A tryptophan sits on a loop at one edge of this binding site, beside a stretch of largely hydrophobic strands. It belongs to the pilus assembly protein CpaE from Chloroflexota, and the sequence used here may be a single domain of it.

Target: MIAPTLAKQLKEAGLVWDPQLHDFFMVPEPNLEDRVFVLADLQAYLELYQGRPVVTFHGTAEWALDYILQSEVIWMPTDAQLREILVGLVPGLVLRHTPPAGYTCTIRLAGQTVSFAADQASDAYGQALLHLMQTQQVDERVN

Starting 72-residue minibinder: MEKYSKRSLAFYVLDLKNNSAYIVLLYKREDGEIVVYKLEDGEVIELKAEGEYKDFVDSLKRFFKRQLEKMQ

Computed backbone of the complex, before any changes:
């Protein structure tokens, strides 16, 4: 999973989240930062069953998608989501598993090869994307 | 109109610190009080803003209130 600090940096650099069901996000508040939330399309109801409280779910199309204040949350994109964004922005995208360093993401910029290493594939991809957003002034949109 | 479905918000939570996963339900009662429930392993438990859960519950309630205000 992408590092929370890297996800925050991507948002600050202008990464736009187009929320989809089952996307991950974090809430950047002191007592919520150590938990990962999953975007769900759930209408939940508290009911009594044999005198005990239970929660029932009556799926709806778009409740959570309509109610999340994106200014208050930070998208935590998956490695697949980050890869798809990078493929749309740069040529020469390569991810290699290279022991002992873990993963290396390589991209081509202006005829030069630039590499980003991390223990996790999502962090290698995330570092490459952050670099692009900070140096190339790319408008980033999530498909 | 205050609809039944607009009084609650549910999240799946991955709690990596405690290596657990659960659902959190927040809903606003008719008296305006926001109540937090945790669903884990088939049990529904009210999380009161007390002891070890105080800061977590207080923060969830504050977050939830802001989302509900967006609905209005």
């Amino acid at each position: 999973m992408i590092a929370p600090t890297l996800a925050k940096q991507l948002k600050e650099a202008g990464l736009v989240w187009d929320p989809q069901l089952h996307d991950f996000f974090m809430v950047p508040e002191p007592n919520l930062e150590d938990r990962v939330f999953v975007l769900a399309d759930l209408q939940a109801y508290l009911e009594l069953y044999q005198g005990r409280p239970v929660v029932t779910f009556h799926g709806t199309a778009e409740w959570a998608l309509d109610y999340i204040l994106q200014s208050e949350v930070i998208w935590m994109p998956t490695d697949a989501q980050l890869r798809e964004i990078l493929v749309g922005l740069v040529p020469g995208l390569v991810l290699r598993h290279t022991p002992p360093a873990g993963y290396t993401c390589t991209i081509r910029l202006a005829g030069q090869t630039v590499s980003f290493a991390a223990d996790q594939a999502s962090d290698a991809y995330g570092q490459a994307l952050l670099h692009l957003m900070q140096t190339q002034q790319v408008d980033e949109r999530v498909n | 109109m205050e609809k039944y479905s607009k009084r609650s918000l549910a999240f799946y939570v991955l709690d990596l610190k405690n290596n657990s996963a659960y659902i959190v339900l927040l809903y606003k009662r008719e008296d305006g009080e926001i109540v937090v429930y945790k669903l884990e392993d088939g049990e529904v438990i009210e999380l009161k803003a007390e002891g070890e859960y105080k800061d977590f519950v207080d923060s969830l309630k504050r977050f939830f209130k802001r989302q509900l205000e967006k609905m209005q």

All structures and binding outcomes here come from calculation, and none was measured. The binder pairs its first strand with the target's Val36 and Val38, while its helix lies across the target's Leu32 and Leu69. Each variant is compared with the parent sequence, meaning the best design so far. Substituted residues are always the binder's, and the residues they touch are the target's.

The first variant has phenylalanine in place of Leu9, glutamine in place of Phe11, leucine in place of Tyr12 and aspartate in place of Gln67. The originals touch Trp63, Phe37, Val38 and Leu69 respectively, among others. The predicted effect is about neutral, so the parent sequence stays. Packing thins and position 67 loses its hydrogen bonds, but new bonds to the target backbone at Val38 and Asp34 may compensate.

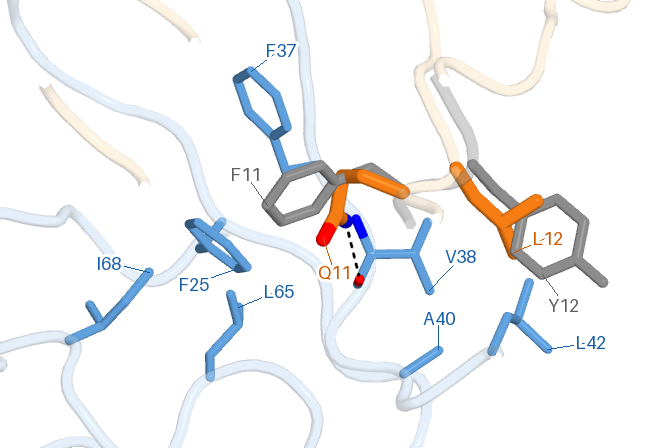
Leucine in place of Tyr12 and glutamine in place of Phe11 near target Phe37 and Val38, with old side chains gray, new ones orange and target residues blue. Throughout, dashed lines are the polar contacts of just the one model drawn; the text counts only contacts that most of the models share.

Next come leucine in place of Ser8, arginine in place of Leu60 and tyrosine in place of Lys70. Ser8 hydrogen-bonds to Ala44, Leu60 rests on Leu32 and Phe37, and Lys70 on Tyr67 and Leu69. The calculation strongly disfavors this variant and finds no reliable binding mode. Burying arginine's charge among hydrophobic residues is one plausible cause.

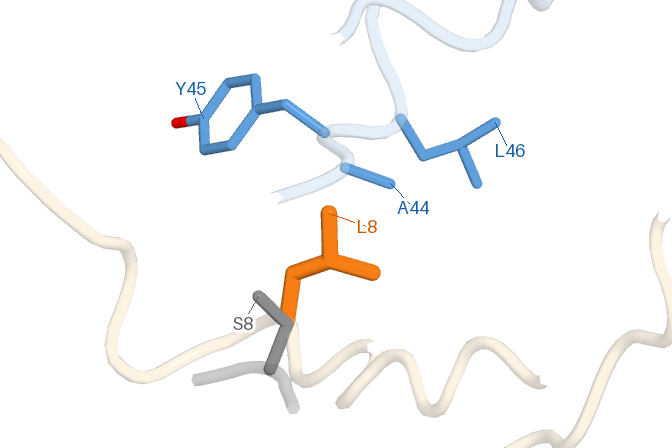
Leucine in place of Ser8, by target Ala44, Tyr45 and Leu46.

Leucine in place of Phe11 and isoleucine in place of Leu39 arrive with lysine in place of Arg29 and aspartate in place of Tyr53. Phe11 contacts Phe25, Phe37 and Ile68, Leu39 contacts Val55 and Phe57, and the others have no steady partner. The modelled interface improves greatly, and all four are carried forward. Leu11 keeps only Phe37 and Ile39 only Phe57, while binder Tyr4 reaches Glu62 and binder Met71 reaches Ile68. A smaller residue at 11 may let the chains settle together, though the contacts hardly explain so large a gain.

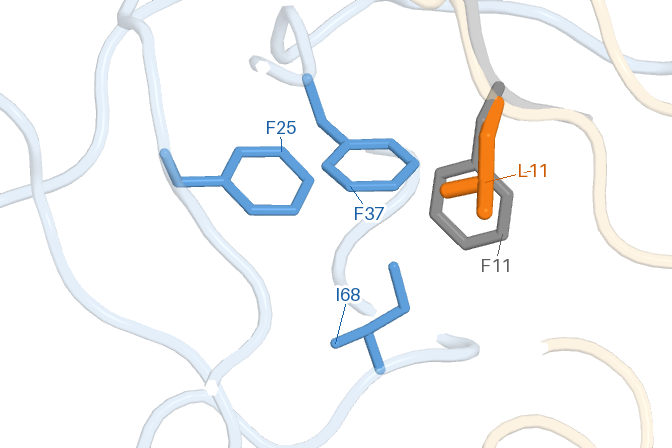
Leucine in place of Phe11, by target Phe25, Phe37 and Ile68.

Another variant puts alanine in place of Tyr4, serine in place of Tyr27 and threonine in place of Asp55. These respectively touch Glu62, graze Leu46 and touch Asn31. The predicted effect is negative. Thr55 still meets Asn31, but neither small replacement for tyrosine reaches the target, suggesting that the rings contribute.

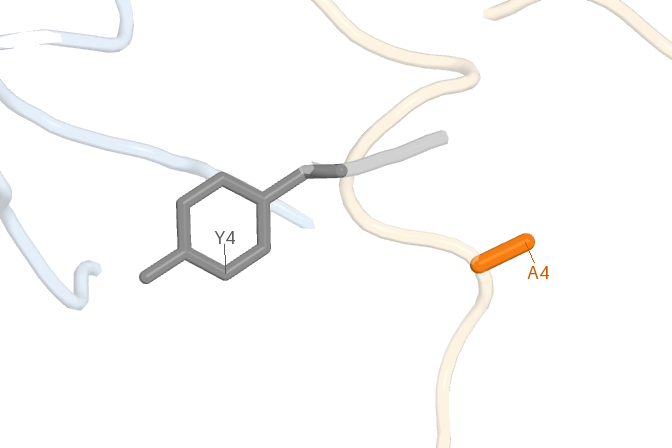
Alanine in place of Tyr4, with the old binder overlaid on the new pose and no target residue near enough to draw.

Tyrosine in place of Arg7, which lacks a steady partner, is combined with phenylalanine in place of Tyr12, on Val38, and leucine in place of Val44, on Val55. The modelled interaction gets stronger, and this becomes the parent sequence. The binder shifts: Tyr7 meets Gln43, Phe12 adds Ala40 and Leu42, and its Ser8 pairs backbones with Ala44. Longer strand pairing and broader hydrophobic cover could both help.

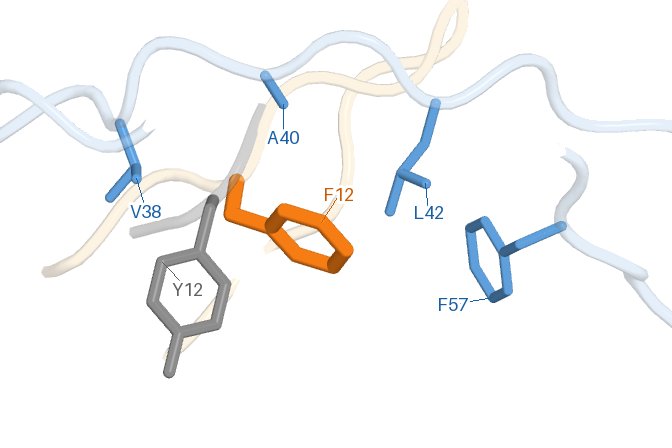
Phenylalanine in place of Tyr12, by target Val38, Ala40, Leu42 and Phe57.

Now come proline in place of Lys28, phenylalanine in place of Tyr37 and glutamate in place of Asp58. Lys28 forms a salt bridge with Glu62, Tyr37 brushes Leu46, and Asp58 makes no lasting contact. The calculation favors the trio, which is kept. Pro28 lies against Tyr67 and the new phenylalanine against Leu46. The binder's N-terminal loop also engages, its Ser5 pairing backbones with Leu46, which probably helps outweigh the lost salt bridge.

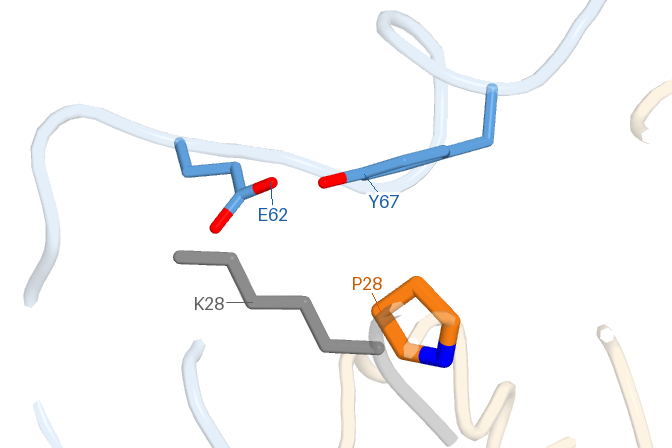
Proline in place of Lys28, by target Glu62 and Tyr67.

Aspartate in place of Glu43 accompanies tryptophan in place of Leu60 and isoleucine in place of Gln67. Glu43 pairs with Arg52, Leu60 covers Leu32 and Phe37, and Gln67 hydrogen-bonds to Glu72 and the Leu69 backbone. The predicted effect is strongly negative, leaving the binder's placement uncertain. Tryptophan may simply be too bulky for its patch.

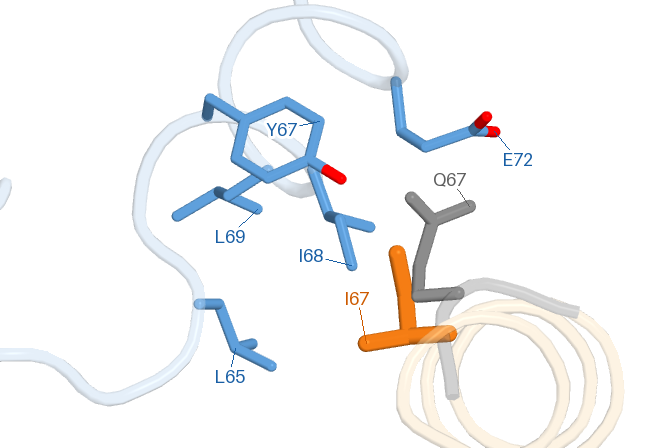
Isoleucine in place of Gln67, by target Ile68, Leu69 and Glu72.

A different variant has asparagine in place of that same Gln67, glutamine in place of Tyr22, which grazes Arg35, and phenylalanine in place of Leu44, which covers Val54 and Val55. The modelled interface deteriorates sharply. Asn67 bonds to Leu69 but no longer to Glu72, and Phe44 trades Val54 for Leu46. The binder's Lys3 and Tyr4 lose contacts, perhaps crowded by the new ring.

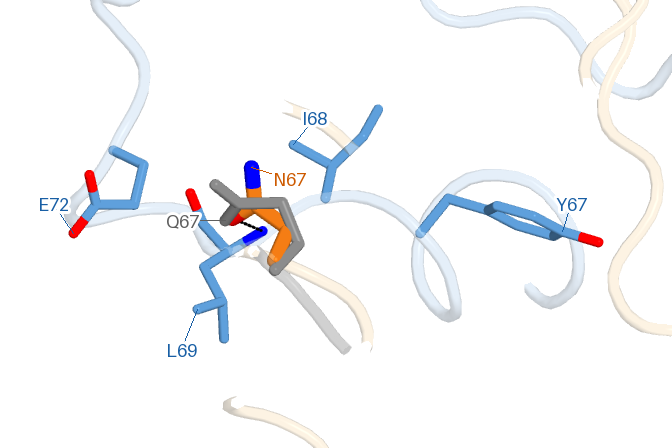
Asparagine in place of Gln67, by target Ile68, Leu69 and Glu72.

Valine in place of Ala10 comes with lysine in place of Tyr22 and arginine in place of Leu25. Ala10 pairs with Leu42 and touches Phe57, Tyr22 skims Arg35, and Leu25 sits on Val55. This variant is heavily disfavored by the calculation, and no dependable pose emerges. Arginine's charge likely suits the nonpolar surface at Val55 poorly.

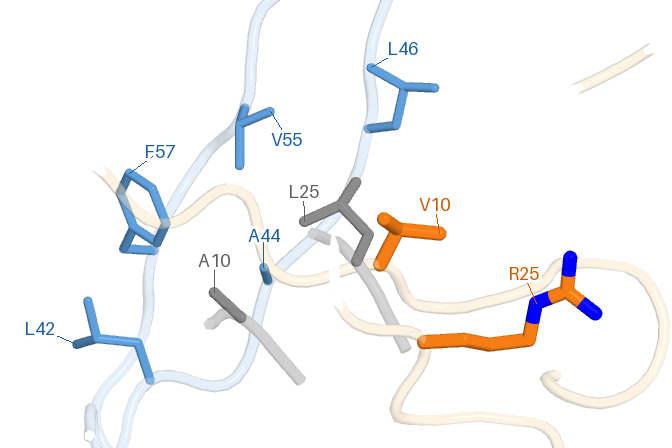
Valine in place of Ala10 and arginine in place of Leu25, overlaid on the parent pose by target Leu42, Val55 and Phe57.

Consider alanine in place of Leu14, isoleucine in place of Leu26 and leucine in place of Arg66. Leu14 touches Val38, Leu26 touches Tyr67, and Arg66 bridges Glu29 and Glu72. The modelled interaction gets weaker. Ala14 retains just its backbone bond to Val36, Ile26 only brushes Ala64, and both salt bridges vanish. Lost packing and lost charge pairing are both plausible causes.

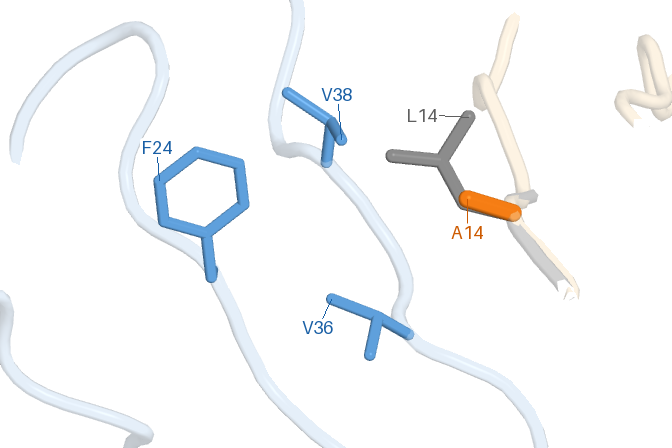
Alanine in place of Leu14, by target Phe24, Val36 and Val38.

The next variant carries phenylalanine in place of both Lys3 and Leu60, plus leucine in place of Lys70. Lys3 leans on Leu46, Leu60 on Leu32 and Phe37, and Lys70 on Leu69 while pairing with Glu72. The predicted effect is large and negative. Phe60 keeps the same neighbors, but Leu70 cannot form the salt bridge, Phe3 makes only glancing contact, and binder Ser5 loses its hydrogen bonds. Added hydrophobicity apparently fails to replace those polar links.

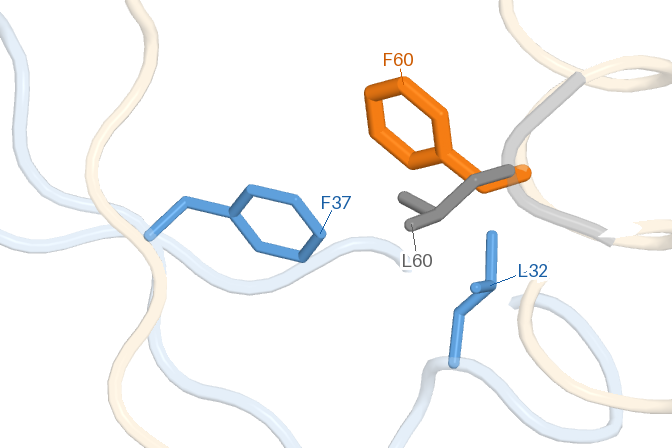
Phenylalanine in place of Leu60, by target Leu32 and Phe37.

Along the first strand come asparagine in place of Ser8, methionine in place of Leu9 and valine in place of Leu11. Ser8 bonds to Ala44, Leu9 nestles around Trp63, and Leu11 now touches Phe25 and Ala64. The calculation disfavors the set. Asn8 and Met9 preserve most contacts, but Val11 scarcely reaches the target and binder Ser5 unpairs from Leu46. Valine may be too short here.

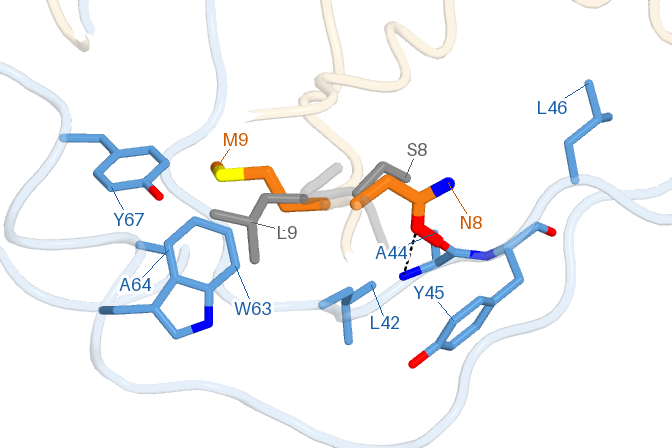
Methionine in place of Leu9 and asparagine in place of Ser8, by target Ala44, Trp63 and Tyr67.

Arginine in place of Tyr7 joins leucine in place of Tyr27 and arginine in place of the binder's Phe37. Tyr7 touches Gln43 and bonds to Glu62, while the other two meet Leu46, Tyr27 only faintly. The modelled interaction gets much weaker. In a shifted pose, Arg7 finds Tyr67, but binder positions 3, 5, 27 and 37 lose contacts with Leu46. Dismantling that cluster is a likely cost.

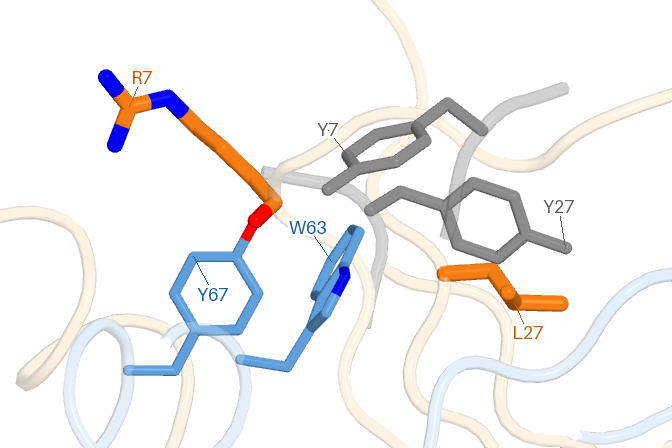
Arginine in place of Tyr7 and leucine in place of Tyr27, by target Trp63 and Tyr67, with the old binder overlaid on the new pose.

Phenylalanine in place of Ala10, which touches Phe57, is tried with valine in place of Leu26, on Tyr67, and asparagine in place of Arg66, partner of Glu29 and Glu72. The modelled interface deteriorates. Phe10 gains packing with Ala40 and Leu42, but binder Phe12 loses Ala40, and Val26 and Asn66 hold nothing steadily. The extra ring seemingly cannot repay those losses.

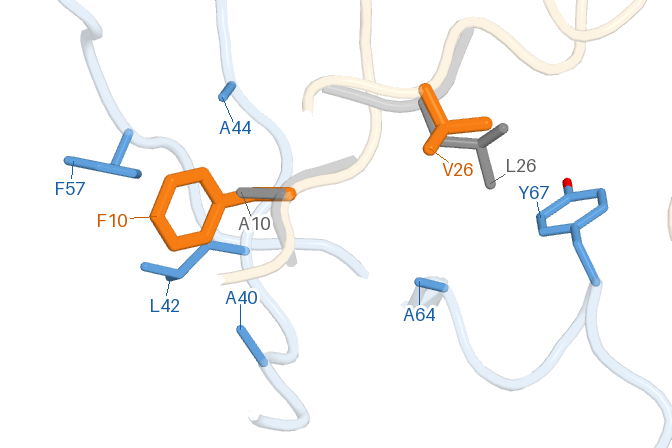
Phenylalanine in place of Ala10 and valine in place of Leu26, by target Leu42, Phe57 and Tyr67.

Then come arginine in place of Leu14, tyrosine in place of Gln67 and arginine in place of Lys70. Leu14 covers Val38, and the other two engage Leu69 and Glu72. The calculation disfavors this by a wide margin. Arg14 leaves Val38, Arg70 forms no salt bridge, and the new tyrosine bonds to Glu72 but not Leu69. These losses may add up.

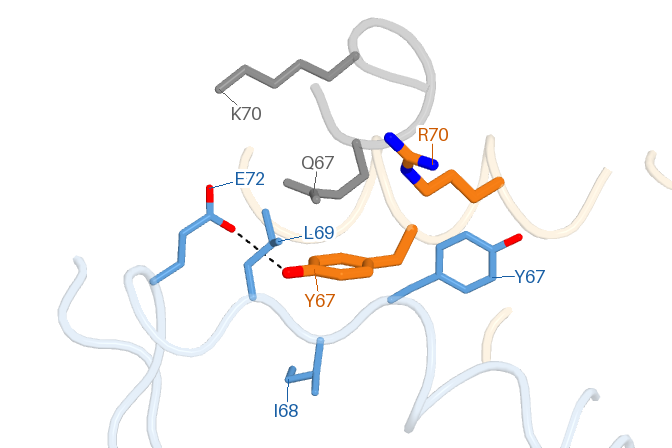
Tyrosine in place of Gln67 and arginine in place of Lys70, by target Leu69 and Glu72, with the old binder overlaid on the new pose.

Tryptophan in place of Leu26 is grouped with threonine in place of Asp55 and phenylalanine in place of Leu60. Leu26 touches Tyr67, Asp55 touches Asn31, and Leu60 touches Leu32 and Phe37. The modelled interface deteriorates badly. Trp26 spreads over Ala64, Tyr67 and Ile68, while binder Leu9 loses Glu62 and Trp63. The other two keep their partners, so crowding by tryptophan is plausible, though Phe60 could also fit poorly.

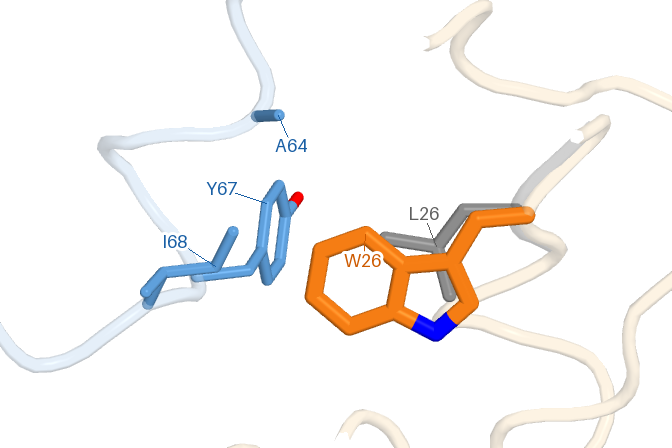
Tryptophan in place of Leu26, by target Ala64, Tyr67 and Ile68.

Another variant has alanine in place of Leu14, isoleucine in place of Leu16, glutamate in place of Asp55 and leucine in place of Ser59. The original leucines cover Val38, Val36 and Met1, Asp55 touches Asn31, and Ser59 hydrogen-bonds to Pro30 and Asn31. The modelled interaction gets far weaker, with no trustworthy pose. Losing serine's hydroxyl and Leu14's packing may both contribute.

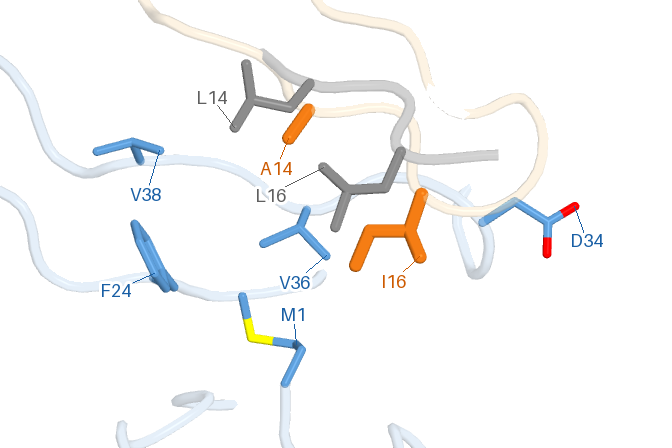
Alanine in place of Leu14 and isoleucine in place of Leu16, by target Met1, Val36 and Val38.

The best design overall is the sixth variant, strongly favored over the start by the calculation and with a confidently predicted interface. It carries Tyr7, Leu11, Phe12, Pro28, Lys29, Phe37, Ile39, Leu44, Asp53 and Glu58.

Final sequence: MEKYSKYSLALFVLDLKNNSAYIVLLYPKEDGEIVVFKIEDGELIELKAEGEDKDFVESLKRFFKRQLEKMQ

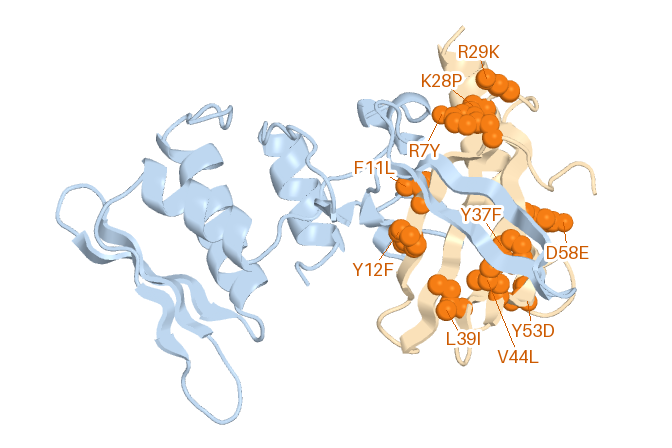
The final complex, with the target pale blue, the binder pale orange and side chains that differ from the start as orange spheres.

Because the substitutions come in groups, preferences at single positions are inferences. The predictions favor extended backbone pairing, from binder positions 5, 8, 10, 12 and 14 to target Leu46, Ala44, Leu42, Val38 and Val36. Around it they favor fitted hydrophobic side chains on the binder: leucines at 9, 11, 14, 25, 26 and 44, alanine at 10, and phenylalanines at 12 and 37. On the binder's helix they favor Ser59 by target Asn31, Leu60 on target Leu32 and Phe37, and Arg66 and Lys70 facing the target's glutamates. Binder Gln67 bonds well there, although one early variant replaces it at no net cost.

The predictions argue against arginine on the hydrophobic patches, bulky rings at binder positions 26, 44 and 60, removal of the helix's salt bridges, and changes that loosen the binder's N-terminal loop from the target's Leu46.